# Designing a minibinder for a phage gp6-like connector protein

The target is a phage gp6-like head-tail connector protein from Bacillota, possibly just one domain of it. The site consists mainly of a strand near its C-terminus, the flanking loops, and part of its N-terminal helix. All structures and binding outcomes here are computed, not measured.

Target sequence: MIPMPELRTKLRKLLDEQIPAGGSDADTRFLDADIDELLNEATNIYEAAATGWTLKAAMLQRELGQVESYSVGQERYDMRKLQDMVNYALKMAETYSRMAASSMGSVILRIQPPEVL

Starting binder, 92 residues: GLSLKEKKKELYKSLERTRKRLKKIFLDILLGNYKPEPPPNEKYQYEGEGLKIAVDKNHNVIVVVDVSKADPSISIDNIIDFQEKYYLPLIQ

Predicted complex (target, then binder):
Amino acid sequence: MIPMPELRTKLRKLLDEQIPAGGSDADTRFLDADIDELLNEATNIYEAAATGWTLKAAMLQRELGQVESYSVGQERYDMRKLQDMVNYALKMAETYSRMAASSMGSVILRIQPPEVL
Amino acid sequence: GLSLKEKKKELYKSLERTRKRLKKIFLDILLGNYKPEPPPNEKYQYEGEGLKIAVDKNHNVIVVVDVSKADPSISIDNIIDFQEKYYLPLIQ
């Protein structure tokens, strides 16, 4: 899909990566260029969202691996929170993958003739 | 009534209004804001680039948009071009 402002805004909402008020794309997990890449590689908005949630899951899995490598003391609570976030991201990726598959089909446009006929 | 020159002027005004409306419709399609429908059983006069176009008895233009194939900018130009070629002879 060709990136457009309306598509970027919608994709950020679907990814829960909206730019905060007074902030920039640097305050999110996806720069505008990353959002545009997701849109460019997708045939519909839900496919882009599914890919984005898969990437979020991978980012969180990397963070979980780093916590396991450096952790001392009370690490168990933080690891459970990160694991829950990974599981949520994977569930969202699956949900949007199913929505992408069900968005196939046709739209019928019925255009009236001009009045001068 | 209207002269041929005046009819042509009104035709192109109507096509520009339709172009603006189509831009909004195709944006909604891209945003996922549409209800898929089965294509009507029509004899299509144009097929290509994810579009099928027919006309009915009342000169309505029926466009079937394949959401997975149609490029909005190409599709809008093709729909407007079809309408121009179809309606222009009819006002003469």

The binder's third strand pairs with the target's strand, and its long first helix lies alongside. Each trial makes replacements in the current lead, which is initially the starting binder.

## Trial 1

It seems from the prediction that the Asn60→Thr variant binds about as strongly as the current lead. On the binder's third strand, Asn60 only grazes target residues 111–113, whereas threonine rests against target Arg110. That arginine loses its salt bridge to binder Glu37 and its packing with Ile62, so the changes may cancel. The lead stays.

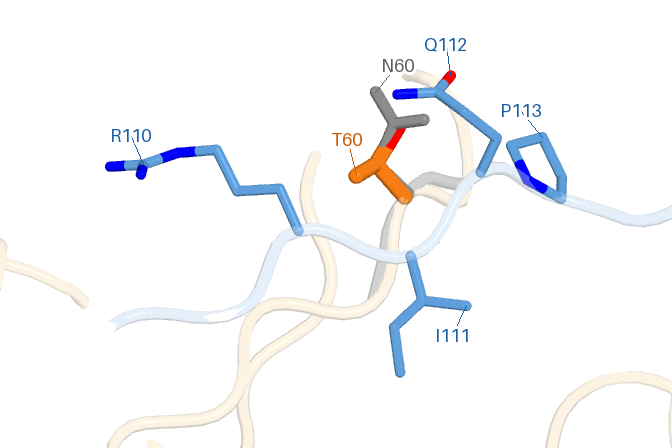
Asn60→Thr near target Arg110 to Pro113, with the old side chain gray, the new one orange and target residues blue. In every panel, a dashed line is a polar contact in that particular model; some don't hold up in repeat predictions, and the text doesn't count them.

## Trial 2

Predicted binding under Lys7→Arg + Asn60→Trp + Leu90→Arg is preserved. Arg7, in the first helix, hydrogen-bonds to the backbone of target Val116, and the broad Trp60 ring covers target Arg110 through Pro113. In the second helix, however, Arg90 largely gives up leucine's hydrophobic contact with target Leu117. The added contacts bring no net gain, and nothing is kept.

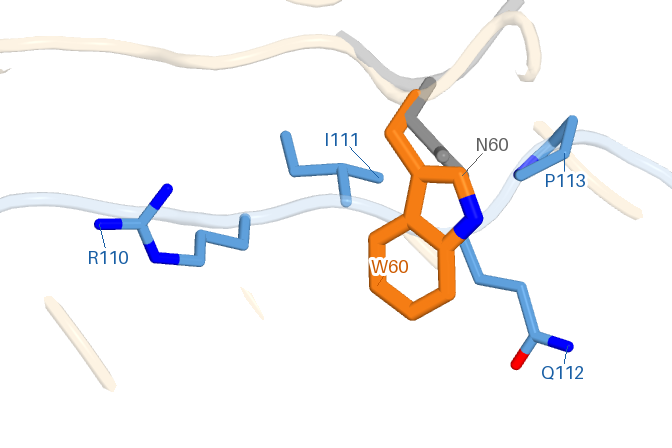
Asn60→Trp beside target Arg110, Ile111, Gln112 and Pro113.

## Trial 3

For the Leu2→Phe variant, we'd expect binding on par with the current lead's. Either side chain in this N-terminal loop merely brushes target Val116. The salt bridge from binder Glu37 to target Arg110 disappears again, suggesting it is dispensable. The lead is unchanged.

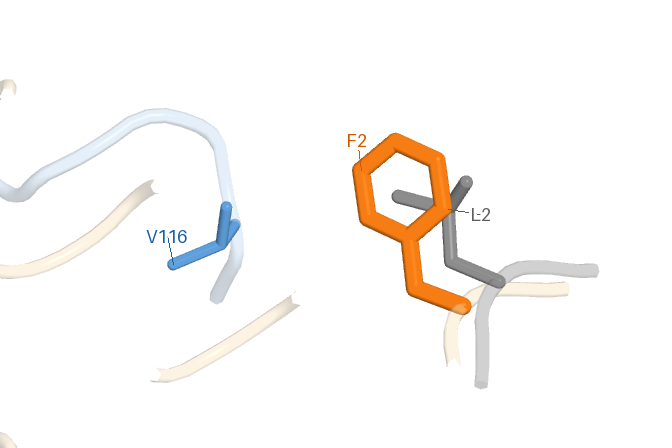
Leu2→Phe near target Val116.

## Trial 4

The Leu27→Ile + Pro36→Ser + Val64→Ile variant appears, in the model, to bind about as well as the current lead. Ile27, in the first helix, adds target Met4 to its contact with Glu6, and Ser36, in the following loop, hydrogen-bonds to the backbone of target Ser106. On the strand, Ile64 loses valine's close fit against target Ile108. None is adopted.

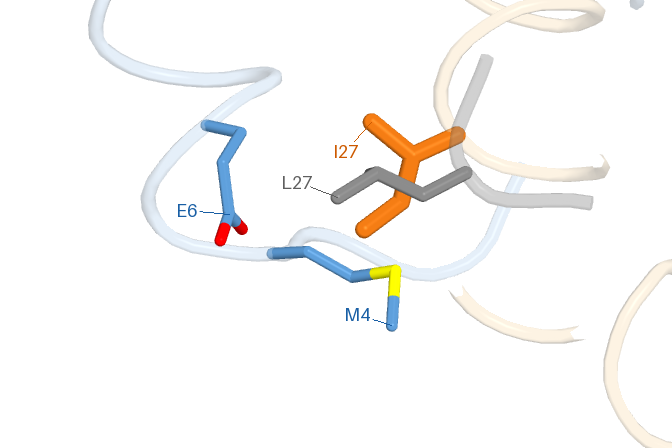
Leu27→Ile beside target Met4 and Glu6.

## Trial 5

Modelled binding under Arg17→His + Leu22→Asn + Tyr87→Asn is severely impaired. No reliable pose emerges, so only the old contacts offer clues. In the first helix, Arg17 has no stable target partner and Leu22 skims target Leu109 and Ile111. Tyr87, in the second helix, lies against target Pro113, Pro114 and Leu117. Losing that ring could be costly, as could putting polar asparagine at 22. The variant is dropped.

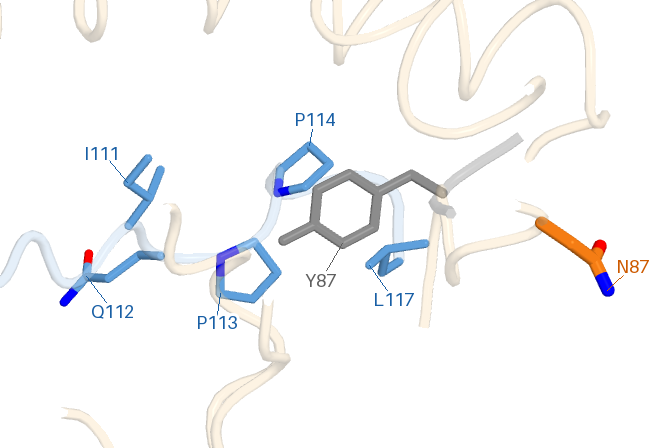
Tyr87→Asn, with the variant laid onto the earlier design's pose, near target Ile111 to Pro114 and Leu117.

## Trial 6

For Ser14→Ala + Arg17→Lys + Leu27→Ile, we'd expect binding to match the current lead's. These first-helix changes are conservative: Ala14 still meets target Pro114, Lys17 still has no lasting partner, and Ile27 trades target Glu6 for Met4. The lead stands.

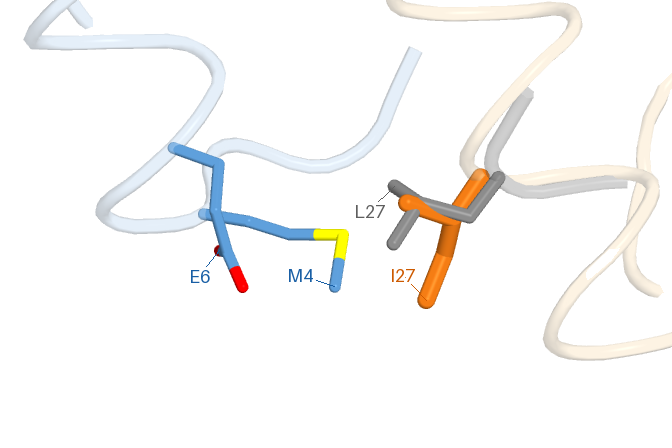
Leu27→Ile with target Met4 and Glu6.

## Trial 7

The Asn60→Thr + Asp66→Asn + Ser68→Glu variant is predicted to bind more strongly than the current lead. Thr60 again meets target Arg110. Asn66, like the aspartate, only brushes target Gly105 and Ser106, while Glu68, just past the strand, keeps serine's contact with target Met104. Elsewhere, binder Gly32 gains a backbone hydrogen bond to target Tyr46, and Pro36 settles against target Ser103.

Since Thr60 alone is neutral, the gain probably involves moving the negative charge from 66 to 68, or the combination as a whole. This becomes the current lead.

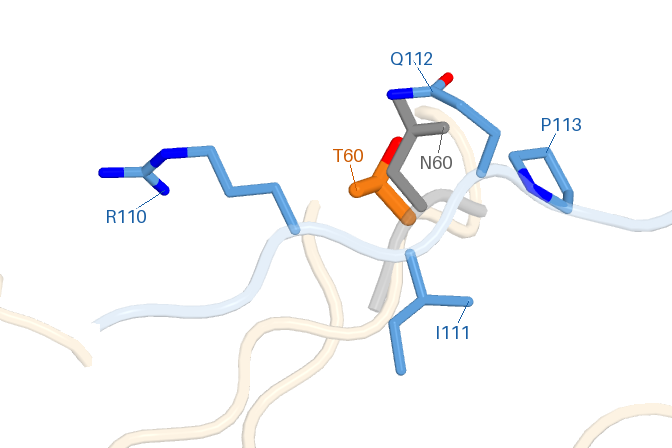
Asn60→Thr beside target Arg110, Ile111, Gln112 and Pro113.

## Trial 8

Predicted binding under Leu2→Ile + Pro40→Tyr + His59→Ser is impaired. Ile2 has no steady partner, and Tyr40 retains proline's loop contact with target Ile108. On the strand, little Ser59 keeps target Pro113 but cannot match histidine's reach to Leu117. Binder Val63 and Val64 also lose their packing on target Leu109 and Ile108, hinting at a looser fit. The variant is set aside.

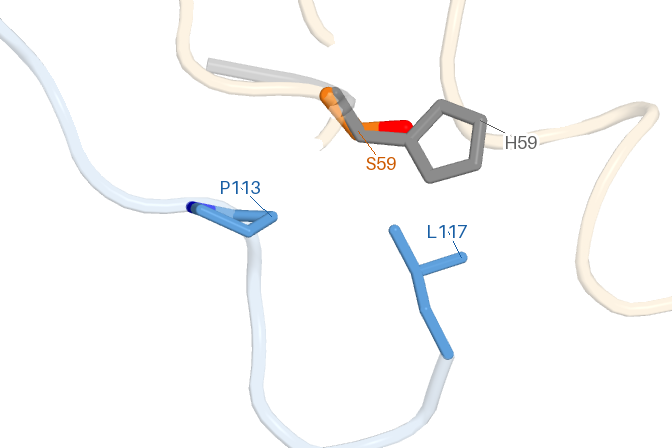
His59→Ser near target Pro113 and Leu117.

## Trial 9

For Asn33→Lys + Val64→Leu + Tyr87→Thr, we'd expect weaker binding than the current lead's. In the loop, Lys33 loses asparagine's faint contact with target Lys10, perhaps through charge repulsion. Leu64 touches target Ser106 as well as Ile108, but the shorter Thr87 gives up target Pro113, and binder Val63 comes off target Leu109. New contacts, including a hydrogen bond from binder Gln83 to the target Gln112 backbone, apparently don't compensate. The lead holds.

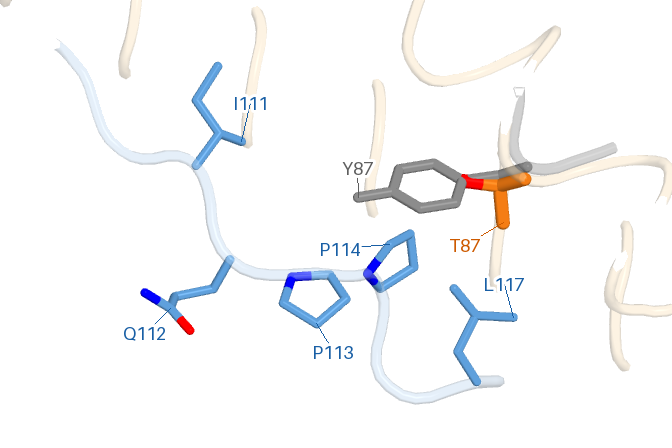
Tyr87→Thr near target Ile111 to Pro114 and Leu117.

## Trial 10

According to the prediction, the Leu30→Gln variant binds more strongly than the current lead. Late in the first helix, the lead's Leu30 touches target Met1, while glutamine reaches both Met1 and Leu7. Its longer, flexible chain may fit this patch better while leaving the amide exposed to water. As the only replacement, it earns the credit and is carried forward.

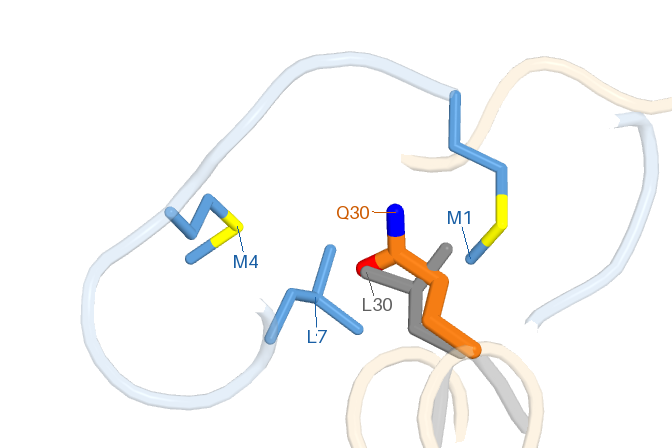
Leu30→Gln among target Met1, Met4 and Leu7.

## Trial 11

Computed binding under Pro40→Leu is impaired. Leucine still contacts target Ile108, but binder Gly32, Pro36 and Val64 lose their contacts with target Tyr46, Met104 and Ile108, respectively. The Val64 contact also vanishes in the Tyr40 variant, so proline's rigid ring plausibly holds this loop in shape. Pro40 stays.

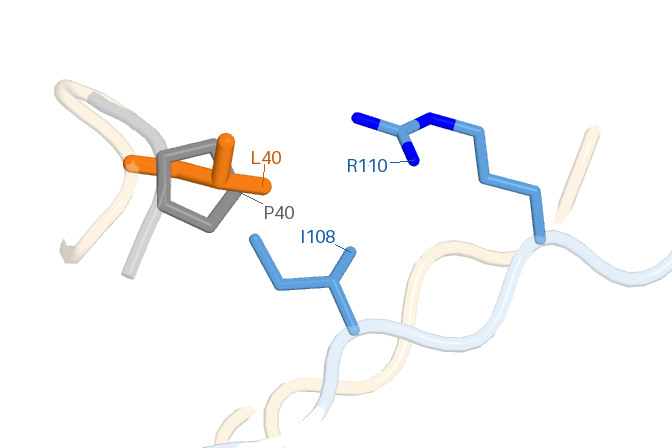
Pro40→Leu near target Ile108 and Arg110.

## Trial 12

For Arg21→Glu + Pro36→Leu + Glu37→Ser, we'd expect stronger binding than the current lead's. Neither residue at helix position 21 holds a target contact. Leu36 extends proline's coverage of target Ser103 and Met104 to Gly105 and Ser106. Ser37 gives up packing on target Ile108 but keeps the backbone hydrogen bond to Ser106, which needs no particular side chain. Leucine's wider reach is a plausible cause, though it isn't isolated. All three enter the lead, even with the bond from binder Gly32 to target Tyr46 gone.

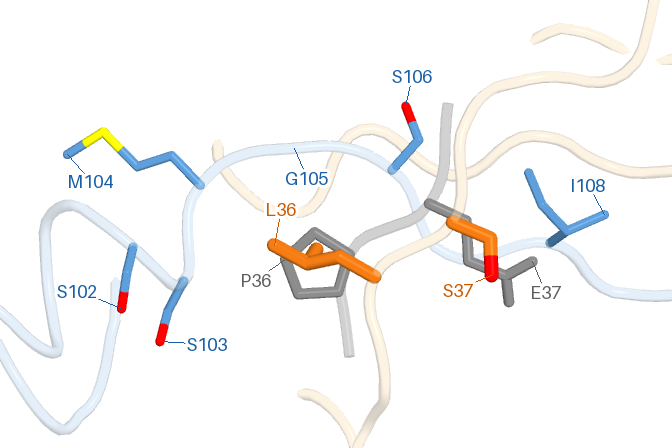
Pro36→Leu and Glu37→Ser along target Ser102 to Ser106 and Ile108.

## Trial 13

The Lys35→Leu + Leu36→Gln + Val61→Phe variant is predicted to bind far less strongly than the current lead. Position 35 remains marginal, but polar Gln36 only skims the stretch of target that leucine covers. Phe61 keeps the backbone hydrogen bond to target Ile111, though its bulk may disturb the strand, since binder Val63 leaves target Leu109. Hydrogen bonds from binder Tyr34 and Glu68 to the backbone of target Ser103 and Gly105 also go. Nothing is kept.

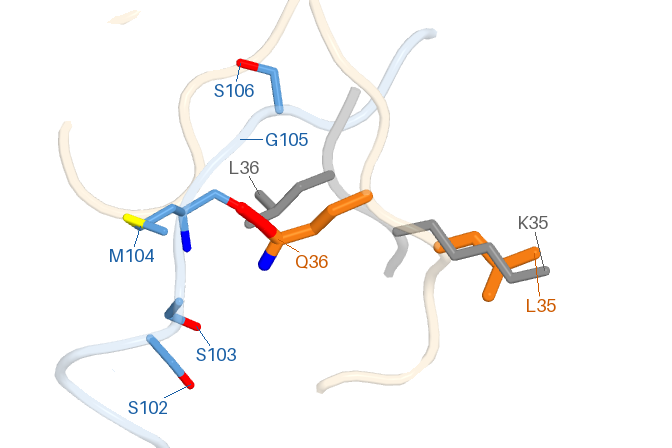
Leu36→Gln and Lys35→Leu near target Ser102 to Ser106.

## Trial 14

Modelled binding under Glu10→Phe + Gln30→Met + Leu31→Trp is sharply impaired. In the first helix, Phe10 keeps the contact with target Val116. Met30 swaps target Met1 and Leu7 for Met4, and Trp31 abandons leucine's seat on target Glu6, Leu7 and Lys10 for Met4 and Pro5. Binder Leu27 loses target Glu6 too. The large ring may not fit against the target's helix, forcing a shift. The lead is retained.

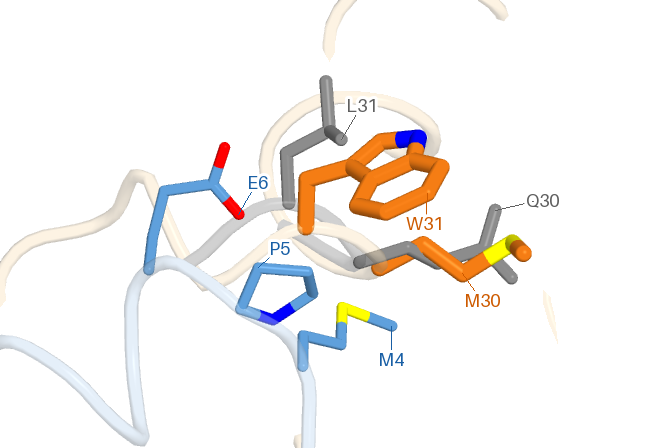
Leu31→Trp and Gln30→Met near target Met4, Pro5 and Glu6, with the old binder laid onto the new pose.

## Trial 15

For Leu31→Tyr + Val61→Leu + Tyr87→Thr, we'd expect much weaker binding than the current lead's. Tyr31 keeps target Glu6 but trades Leu7 and Lys10 for Met4, while binder Leu27 and Gln30 lose their partners, echoing the tryptophan variant. Leu61 preserves the backbone pairing, but Thr87 lets go of target Pro113 and Pro114. Both ends of the interface change, so the blame may be shared. The variant is discarded.

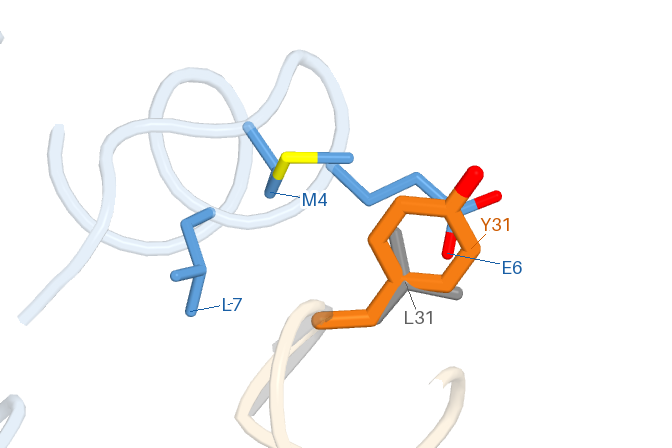
Leu31→Tyr near target Met4, Glu6 and Leu7, with the old binder laid onto the new pose.

## Trial 16

The Leu27→Asn + Pro38→Ala + Pro39→Ala variant seems, in the model, to bind far less strongly than the current lead. Polar Asn27 loses target Glu6 and, unlike isoleucine earlier, finds no substitute. Position 38 still just brushes target Ile108, while Ala39 loses proline's contact with target Ser106. Binder Gln30, Leu31 and Tyr34 also shed contacts, possibly because the loop is floppier or the helix less well seated. The lead is unchanged.

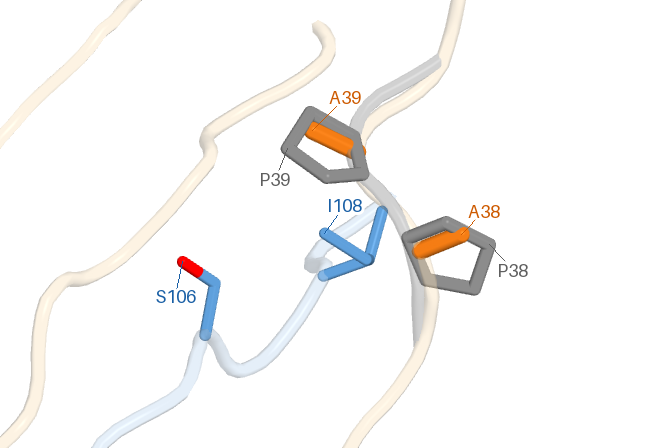
Pro39→Ala and Pro38→Ala near target Ser106 and Ile108.

## The final design

The best design overall is the lead from trial 12, carrying Arg21→Glu + Leu30→Gln + Pro36→Leu + Glu37→Ser + Asn60→Thr + Asp66→Asn + Ser68→Glu. It is predicted to bind far more strongly than the starting binder, with a confidently modelled interface.

Final sequence: GLSLKEKKKELYKSLERTRKELKKIFLDIQLGNYKLSPPPNEKYQYEGEGLKIAVDKNHTVIVVVNVEKADPSISIDNIIDFQEKYYLPLIQ

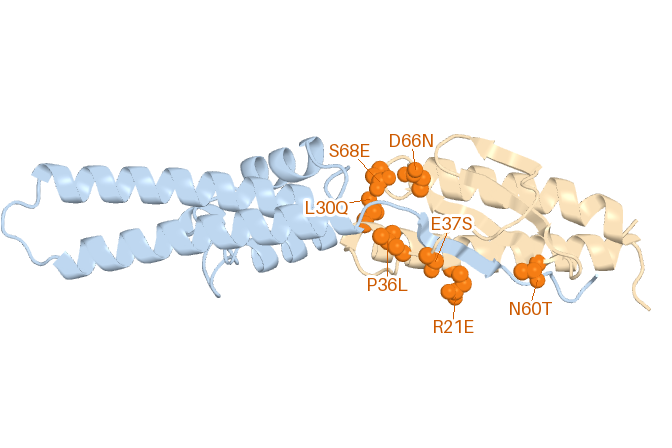
The whole final complex, with the target pale blue, the binder pale orange and side chains that differ from the start as orange spheres.

## What this target wants

The predictions favor backbone pairing from binder Val61, Val63, Val65 and Val67 to target Ile111, Leu109, Val107 and Gly105, with compact hydrophobic side chains at 63 and 64 covering target Leu109 and Ile108. Against the target's N-terminal helix, they favor an aliphatic residue at binder position 27, glutamine at 30 and leucine at 31. The following loop does best with Tyr34 bonding to target Ser103, Leu36 spanning target residues 103–106, and its prolines intact. The target's proline-rich tail appears to suit the rings of binder His59 and Tyr87.

The predictions disfavor leucine at 40 and, with less certainty because other replacements came along, aromatics at 31, larger residues at 61, asparagine at 27, glutamine at 36 and small residues at 59 or 87. Position 60 tolerates varied side chains, and a salt bridge to target Arg110 looks optional.